Nanobody substitutions against a methyltransferase type 11 domain

The starting design is a nanobody modelled against a methyltransferase type 11 domain-containing protein. All structures and binding outcomes here are computed, and none is measured.

Target: MQYDHVDYCQRVDQLGNFATASASLIYACHVLEHFSRWDYTKVLKEWHRVLEPGGVLRLSVPDFAACAKLYYEEGLQSGLTGLVGLVVGGQRDQYDFHGMIFDEQILTGSLLEVGFTSVRPWDWRHVEHGQIDDYSQAYLPHMDKEHGLLMSLNLEATA

Starting nanobody: QVQLVESGGGLVQAGGSLRLSCAASGYTDSILAMGWFRQAPGKEREGVAAMWLRGPFLLYADSVKGRFTISRDKGKNTVYLQMDSLKPEDTATYYCAAGTRDSTDGLYNHWGQGTQVTVSS

The two are predicted to dock like this:
């Protein structure tokens, strides 16, 4: 039985319509953080199963280190203004909650534990789907992609 | 109920392109994901590409890597499969699939009737 607030996010952890080792790429942008701290590694395992050896899992999640950097450097005047949604989700409906927060160390460790290798950053300017303006391109100040701080942790790994 | 209608199939020479469309109708607010599957005669059905409608989630099969692109029409619940550099082995019936929040057995629980793609050498 699923809880309402994770209903749609947990659906991507169930790729039973896709055979083991049948995909070369899974790209998930601001999806993984909607799973609980209890469930997100199960999601990574299912994505690992579907990827062929040498296939790529490409992830984007809110970057807690970026949030902390911005808070420390500018937050004494603004506090958490502008950061709440990155940490706990926008909460605009029952599905827009974050169940987990990530930094590079936690996400890398989880990917390695599941069986991925070659964990590395990726640049939205250099990928085929980079034409889609999604949260992998989320900068603060809003839309300042030249001088702003990227608020997304963009990591990819080889299955 | 969700209904899916595929279109855009046909006969094309190797190296050519086709664009498949899948229009979703009915209770479309419940759709979380849409994707494309294909089945050639005598073969198992295979997933080709998938996307998540409530955020960017993309999956591509190895056999179509770099040649096919899934996309959507915002606000119309229409998903496309752009197929470039087609090969005879891409010949198959292509099915659109949708996953709703009610699905109990995998991501996809609604299927179209299919559209034929034939790639001649």
């Amino acid at each position: 039985m699923q809880y309402d607030h994770v209903d749609y996010c947990q659906r991507v952890d169930q790729l039973g319509n896709f055979a083991t080792a049948s995909a070369s790429l899974i790209y998930a942008c601001h999806v993984l953080e909607h799973f609980s701290r209890w469930d997100y590694t199960k999601v990574l395992k299912e994505w690992h199963r579907v990827l062929e050896p040498g296939g790529v899992l490409r992830l984007s999640v809110p970057d807690f280190a970026a949030c902390a950097k911005l808070y420390y450097e500018e937050g004494l005047q603004s506090g958490l203004t502008g950061l709440v949604g990155l940490v706990v989700g926008g909460q605009r409906d029952q599905y827009d909650f974050h169940g987990m927060i990530f930094d590079e160390q936690i996400l890398t460790g989880s990917l390695l534990e599941v069986g991925f290798t070659s964990v590395r950053p990726w640049d939205w300017r250099h990928v085929e789907h980079g034409q889609i303006d999604d949260y992998s391109q989320a900068y603060l100040p809003h839309m300042d992609k030249e001088h702003g701080l990227l608020m997304s942790l963009n990591l990819e790994a080889t299955a | 109920q969700v209904q899916l209608v595929e279109s855009g199939g046909g006969l094309v020479q190797a190296g050519g392109s086709l664009r498949l469309s899948c229009a979703a109708s009915g209770y479309t607010d419940s759709i979380l994901a849409m994707g494309w599957f294909r089945q050639a005669p005598g073969k198992e059905r295979e997933g080709v590409a998938a996307m998540w409608l409530r955020g960017p989630f993309l999956l591509y099969a190895d056999s179509v890597k770099g040649r096919f692109t899934i996309s959507r029409d915002k606000g119309k619940n229409t998903v496309y499969l752009q197929m470039d550099s087609l090969k005879p082995e891409d010949t198959a019936t292509y099915y659109c699939a949708a996953g709703t929040r009610d699905s109990t057995d995998g991501l996809y629980n609604h299927w179209g009737q299919g559209t034929q793609v034939t790639v001649s050498s």

Numbering is sequential along each chain, without an antibody scheme. The nanobody's CDR2 and adjoining framework run alongside a target strand, with Pro56, Leu58 and Tyr60 pairing backbone to backbone with target Cys29, Tyr27, Leu25 and Ser24. Nanobody Phe57 and Leu59 rest on hydrophobic side chains, while CDR3 reaches target Arg11, Asn17 and Phe18. Each substitution is made in the nanobody and judged against the working design, the best one so far.

1. Arg101 in CDR3 makes a backbone hydrogen bond to target Arg11. Is binding preserved, improved, or reduced following R101W? Prediction: reduced. The variant cannot be placed reliably, so its contacts are unknown. The bulky indole may be hard to accommodate here. The starting design stays.

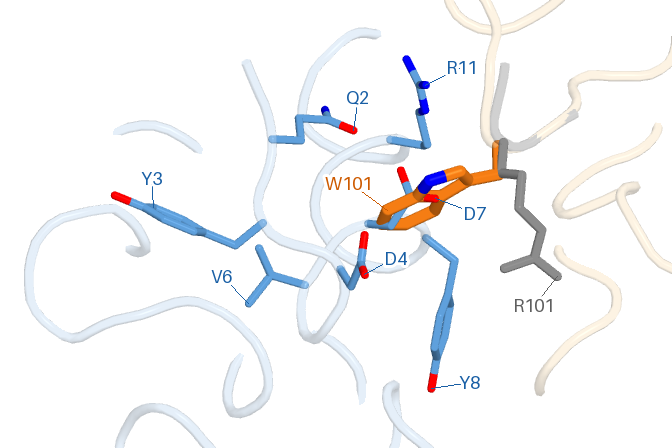
R101W overlaid on the earlier pose near target Tyr3, Tyr8 and Arg11, with the old side chain gray, the new one orange and target residues blue. Here and below, any dashes link polar atoms that lie close in one sampled model; the text goes by what most predictions agree on, which may be fewer bonds.

2. Leu58 in CDR2 pairs with the backbone of target Tyr27 and lies against Tyr27 and His129. Would one anticipate the L58I variant to bind less well than the working design? Prediction: yes, weaker binding is anticipated, and leucine stays. The pose is uncertain, but isoleucine is just as hydrophobic and branches nearer the backbone, so shape may matter.

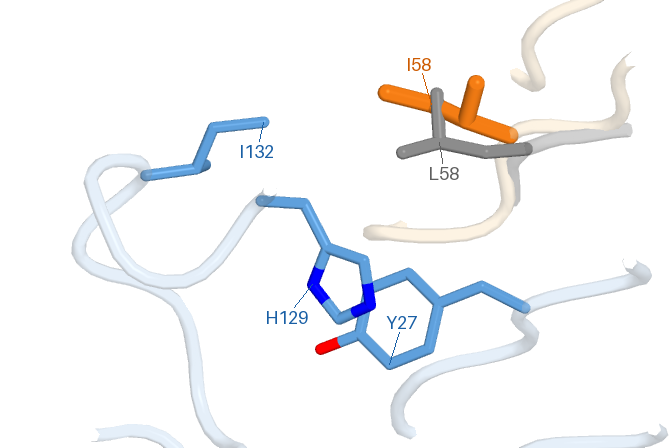
L58I overlaid on the earlier pose beside target Tyr27, His129 and Ile132.

3. Pro56 in CDR2 shares a backbone hydrogen bond with target Cys29 and touches Cys29 and Asp134. What is the expected binding outcome of P56L? Prediction: probably improved binding. Leucine keeps the bond and meets target Tyr27, Ile132 and Asp134, although nanobody Phe57 loses target Val12. The longer side chain likely covers hydrophobic surface beyond proline's reach. P56L is carried forward.

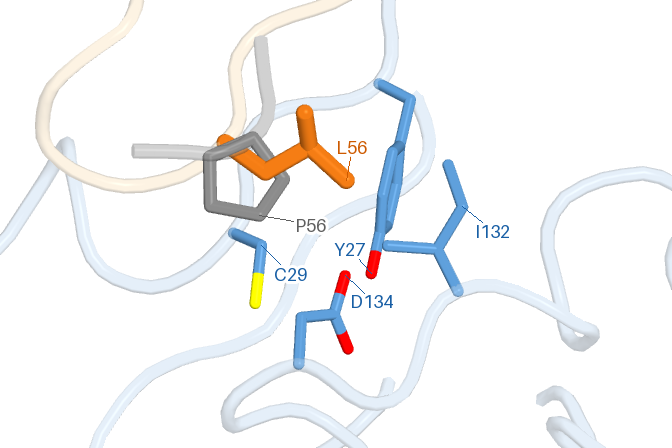
P56L with target Tyr27, Cys29, Ile132 and Asp134.

4. Tyr108 in CDR3 rests on target Asn17 and hydrogen-bonds to it through the backbone. Does Y108H preserve, improve, or reduce binding? Prediction: binding is reduced, so tyrosine stays. Histidine makes no lasting contact, the pose shifts, and nanobody Arg101 loses its bond to target Arg11. A smaller, more polar ring seems to anchor the loop poorly.

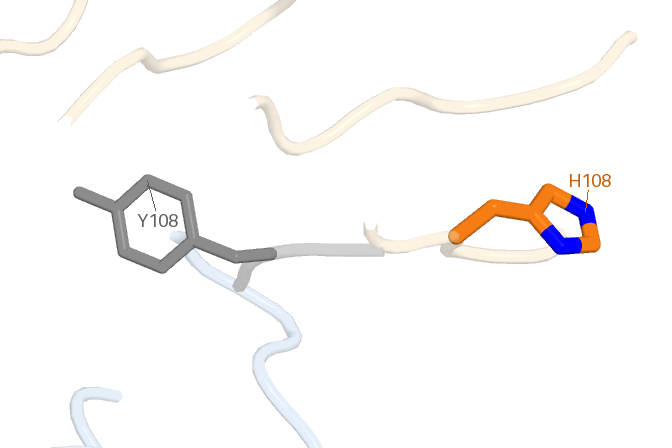
Y108H, with the earlier nanobody overlaid on the new pose.

5. Leu58 lies against target Tyr27 and His129 within the paired strand. Would one anticipate L58E to bind less well than the working design? Prediction: yes, much weaker binding is anticipated, and it is dropped. No dependable pose emerges. A carboxylate is probably costly to shield from water against these rings.

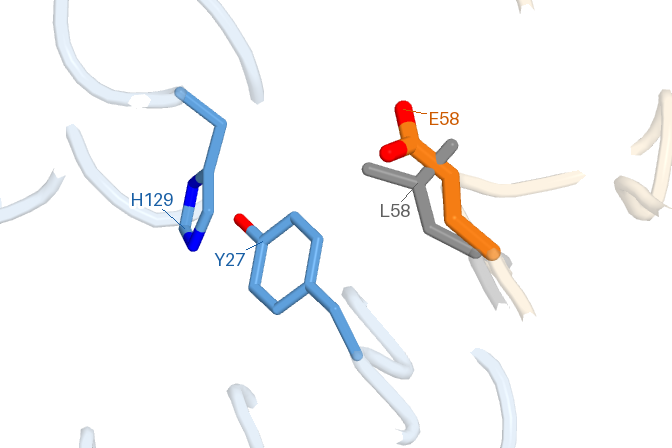
L58E beside target Tyr27 and His129.

6. In CDR2, Ala50 touches target Phe18, while Gly55 only grazes target Cys29, His30 and Val31. What is the expected binding outcome of A50S/G55S? Prediction: probably about unchanged binding. Each serine repeats the contacts of the residue it replaces, suggesting that the small polar additions find little to engage. Neither is kept.

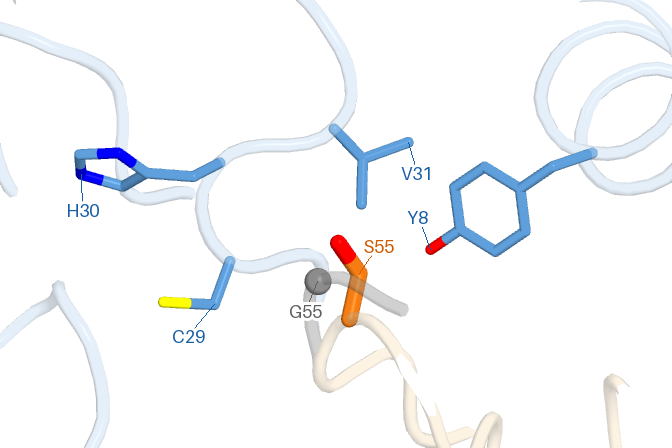
G55S with target Tyr8, Cys29, His30 and Val31.

7. Gly55 has no side chain and only brushes target Cys29, His30 and Val31. Is binding preserved, improved, or reduced following G55P? Prediction: greatly improved. Proline settles against target Cys9, His30 and Val31. Nanobody Trp52 gains target Leu15, Phe57 regains target Val12, and Ala61 adds a backbone bond to target Ser24, while Arg101 leaves target Tyr95. The ring plausibly fills space that glycine leaves empty, and may also steady the loop. G55P joins the working design.

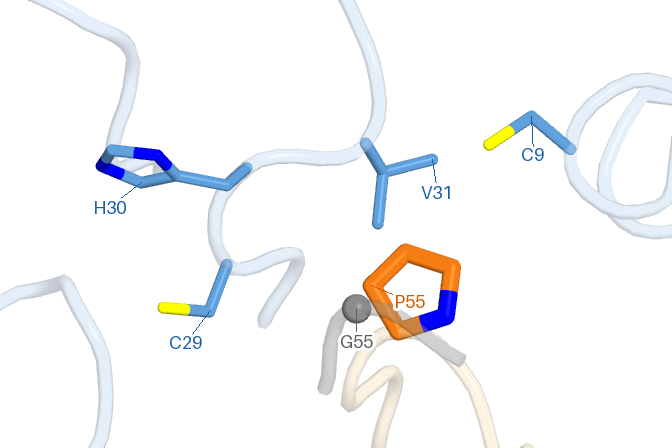
G55P with target Cys9, Cys29, His30 and Val31.

8. Leu107 in CDR3 now touches target Gly16. Would one anticipate the L107S variant to bind less well? Prediction: no, comparable binding is anticipated. Serine only skims target Asn17, so leucine's bulk seems to contribute little. The working design is unchanged.

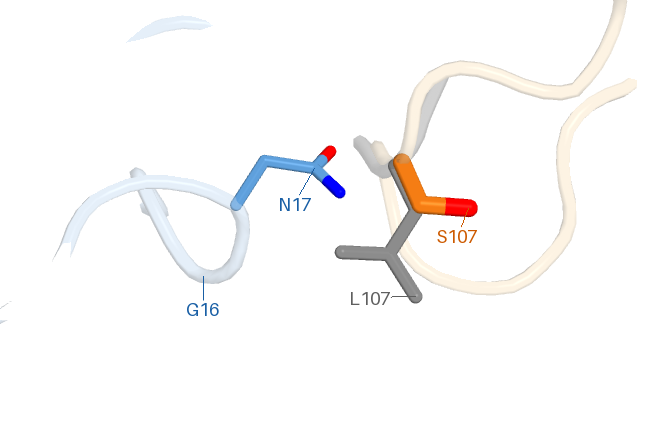
L107S near target Gly16 and Asn17.

9. Leu58 meets target Tyr27 and His129, and Leu107 meets target Gly16. What is the expected binding outcome of L58F/L107I? Prediction: probably diminished binding, so both leucines stay. Phenylalanine retains the backbone pairing and both neighbors, while isoleucine touches target Arg11 and makes a backbone bond to Asn17. These contacts do not explain the decline. Tolerance of serine at 107 casts suspicion on position 58, but neither substitution is isolated.

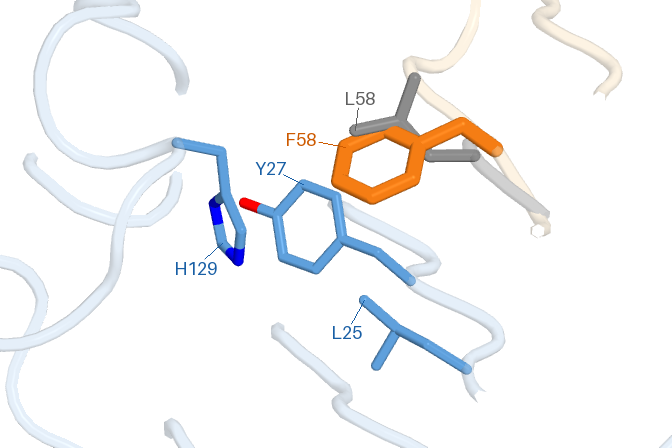
L58F with target Leu25, Tyr27 and His129.

10. Leu58 sits against target Tyr27 and His129, whereas Asp105 in CDR3 has only a glancing contact with target Gln14. Does L58S/D105N preserve, improve, or reduce binding? Prediction: binding is sharply reduced, and the pair is discarded. The pose is too uncertain to assign contacts. Losing leucine's hydrophobic cover is a plausible cause, though D105N may contribute.

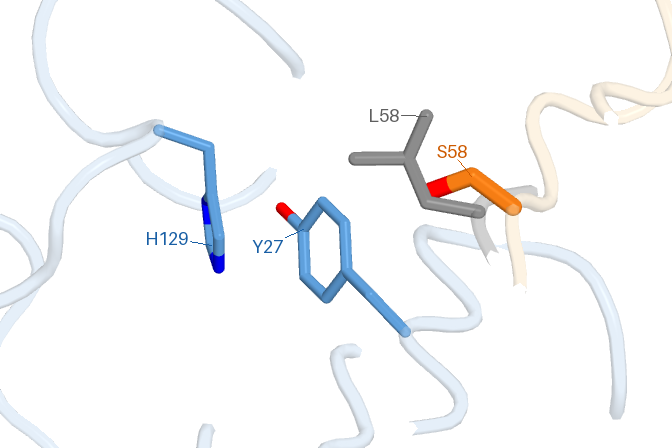
L58S beside target Tyr27 and His129.

11. Leu56 contacts target Tyr27 and Ile132 and pairs with the backbone of Cys29. With Pro55 now beside it, would one anticipate L56P to weaken binding? Prediction: yes, much weaker binding is anticipated. Proline holds on to Cys29 but gives up Tyr27 and Ile132, and nanobody Leu107 loses target Gly16. As in design 3, hydrophobic reach appears to matter beyond the backbone bond. Leu56 stays.

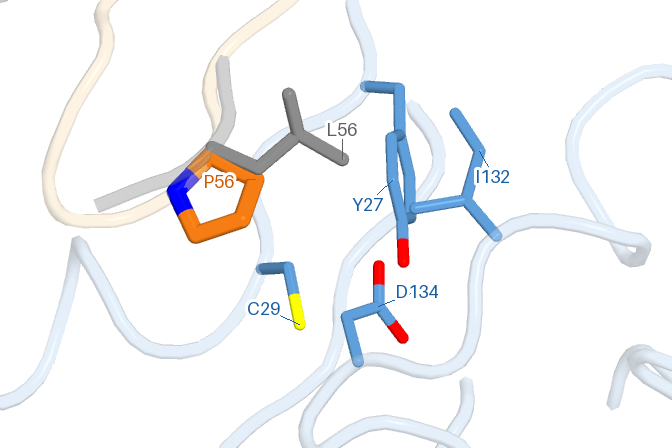
L56P with target Tyr27, Cys29, Ile132 and Asp134.

12. Tyr108 lies against target Asn17 and Phe18, with a backbone bond to Asn17. What is the expected binding outcome of Y108F? Prediction: probably improved binding, and it is carried forward. The contacts are the same, so they do not account for the gain. Removing the hydroxyl may spare the cost of partly burying a polar group while preserving the ring.

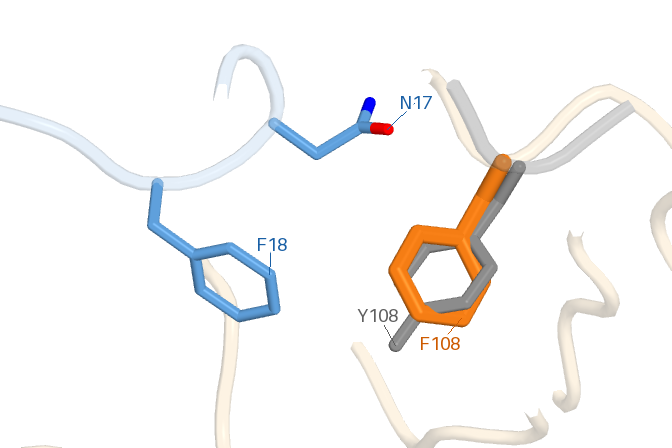
Y108F with target Asn17 and Phe18.

13. Leu53 in CDR2 has no persistent target contact, while Leu58 covers target Tyr27 and His129. Is binding preserved, improved, or reduced following L53R/L58A? Prediction: strongly reduced, so neither is kept. Arginine finds no steady partner, and alanine retains only the backbone pairing. Nanobody Leu56 also trades target Tyr27 and Ile132 for Asp134. The two leucines may support each other around Tyr27, although an effect of L53R cannot be excluded.

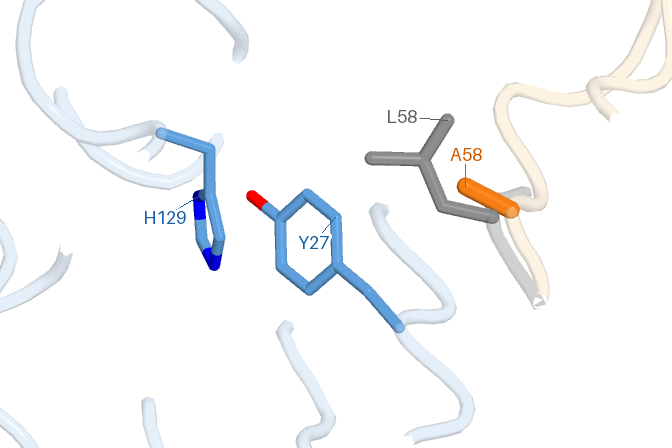
L58A beside target Tyr27 and His129.

14. Phe57 in CDR2 nestles among target Val12, Leu15, Ile26, Ala28, Val31 and Trp47, while Asp105 has no lasting contact. Would one anticipate the F57Y/D105Y variant to bind less well? Prediction: yes, far weaker binding is anticipated, and both are dropped. Tyr57 gains a hydrogen bond to target Trp47 but loses Val12 and Leu15. Tyr105 engages nothing consistently, and nanobody Ala50 leaves target Phe18. A hydroxyl may suit this hydrophobic pocket poorly even with a partner, though F57Y is not tested alone.

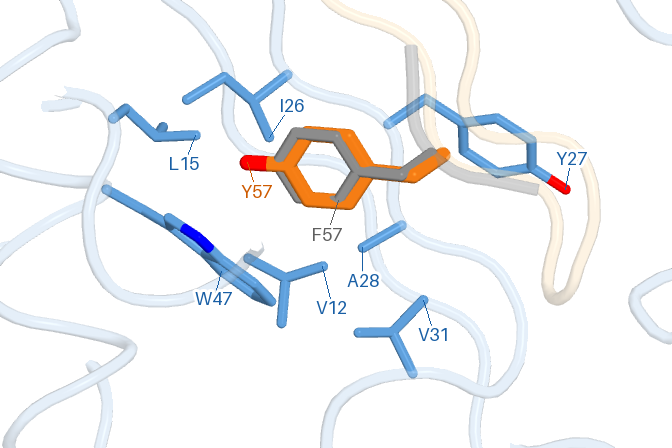
F57Y among target Val12, Leu15, Ile26, Ala28, Val31 and Trp47.

15. Phe108 rests on target Asn17 and Phe18 and makes a backbone bond to Asn17. What is the expected binding outcome of F108S? Prediction: probably much diminished binding. Serine holds no steady contact, and nanobody Phe57 loses target Leu15. As with histidine, even the backbone bond disappears, suggesting that a large hydrophobic ring keeps this segment in place. Phe108 stays.

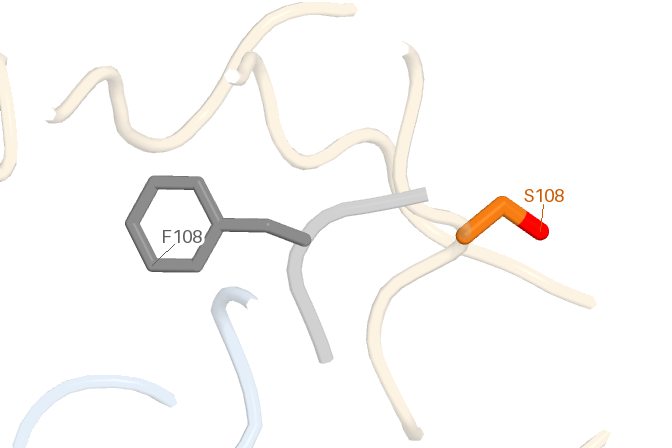
F108S, with the earlier nanobody overlaid on the new pose.

16. Pro55 touches target Cys9, His30 and Val31, while Arg101 touches target Tyr3 and makes a backbone bond to Arg11. Does P55R/R101P preserve, improve, or reduce binding? Prediction: binding is improved, and both are carried forward. Arg55 retains His30 and Val31 and reaches target Tyr8 and Tyr135, while Pro101 keeps the Arg11 bond. Nanobody residues 52 through 55 all gain hydrogen bonds with target Gln10, although Leu32, Ala50 and Phe57 lose target Tyr8, Phe18 and Leu15, respectively. The new bonds and arginine's reach may outweigh those losses, but the credit belongs to the pair.

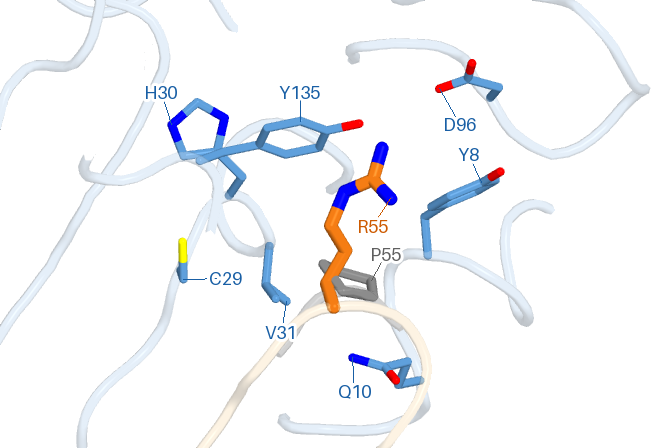
P55R with target Tyr8, Gln10, His30, Val31 and Tyr135.

17. Leu107 now lies against target Arg11, with a backbone bond to Asn17. Would one anticipate L107E to bind less well than the working design? Prediction: no, similar binding is anticipated, so leucine stays. Glutamate touches target Asn17 and hydrogen-bonds to the backbone of Gly16 and Asn17. Nanobody Trp52 gains target Phe18 and Arg55 bonds to target His34, while Leu32 loses target Gln10. The new bonds may simply replace those glutamate would make with water.

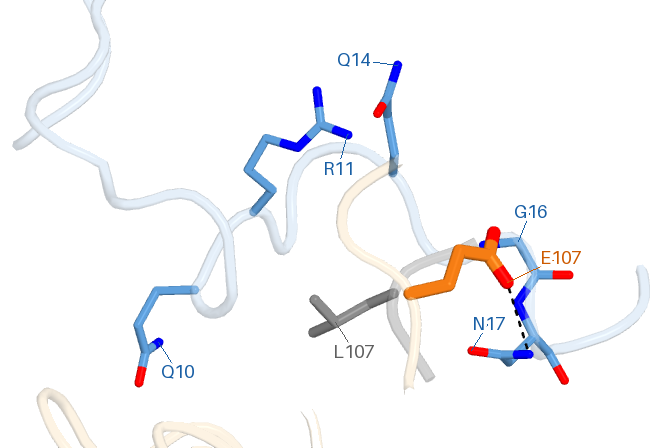
L107E with target Arg11, Gly16 and Asn17.

18. Leu58 still pairs with target Tyr27 and lies against Tyr27 and His129. What is the expected binding outcome of L58M? Prediction: probably diminished binding, and it is not kept. Methionine preserves those contacts. Nanobody Arg55 gains a bond to target His34 and Phe57 regains target Leu15, while Leu53 loses its bond to target Gln10. The contacts offer no clear explanation, though a flexible chain may fit less snugly than leucine.

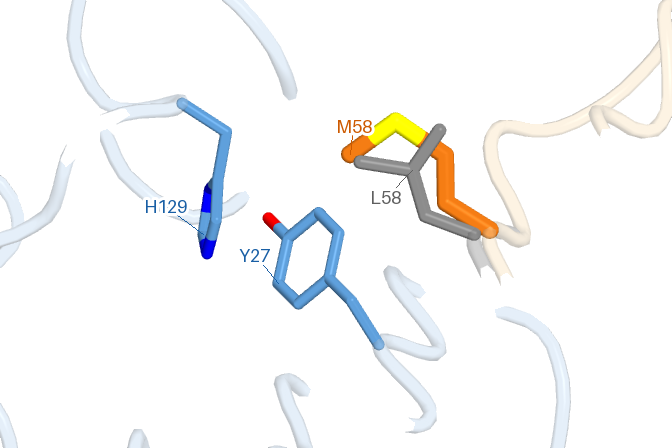
L58M beside target Tyr27 and His129.

The best overall is design 16, which carries G55R/P56L/R101P/Y108F relative to the start. It is predicted to bind far better than the starting design, and its interface is modelled with confidence.

Final nanobody: QVQLVESGGGLVQAGGSLRLSCAASGYTDSILAMGWFRQAPGKEREGVAAMWLRRLFLLYADSVKGRFTISRDKGKNTVYLQMDSLKPEDTATYYCAAGTPDSTDGLFNHWGQGTQVTVSS

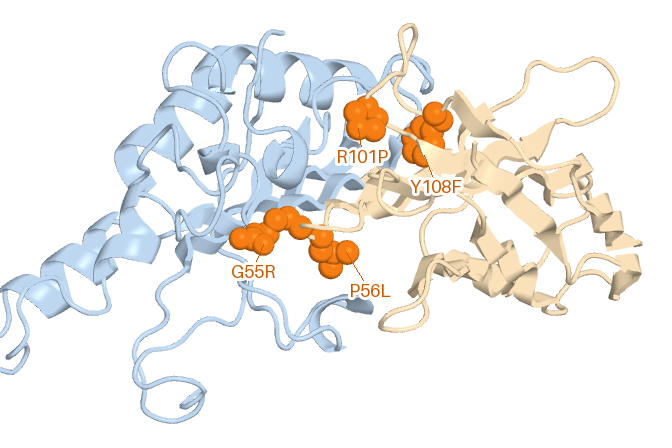
The final complex, with the target pale blue, the nanobody pale orange and side chains that differ from the start as orange spheres.

For this target, the predictions favor a binder that pairs with the backbone from target Ser22 to Cys29 and adds well-fitted hydrophobic side chains. Leucine at binder position 56 reaches target Tyr27 and Ile132. Leucine is also preferred at 58, against target Tyr27 and His129, where every replacement, alone or in a pair, is predicted to weaken binding. Phenylalanine suits position 57, in the pocket around target Ile26 and Trp47, and position 108, against target Asn17 and Phe18.

At 55, the predictions favor a side chain that reaches target His30 and Val31: proline, or arginine in combination with Pro101. In the latter case, hydrogen bonds to target Gln10 complement those from CDR3 to Arg11 and Asn17. Position 107 tolerates small or charged residues. The predictions argue against proline at 56, tryptophan at 101, smaller polar residues at 108 and, less certainly, tyrosine at 57. An added hydrogen bond is not by itself a sign of better predicted binding.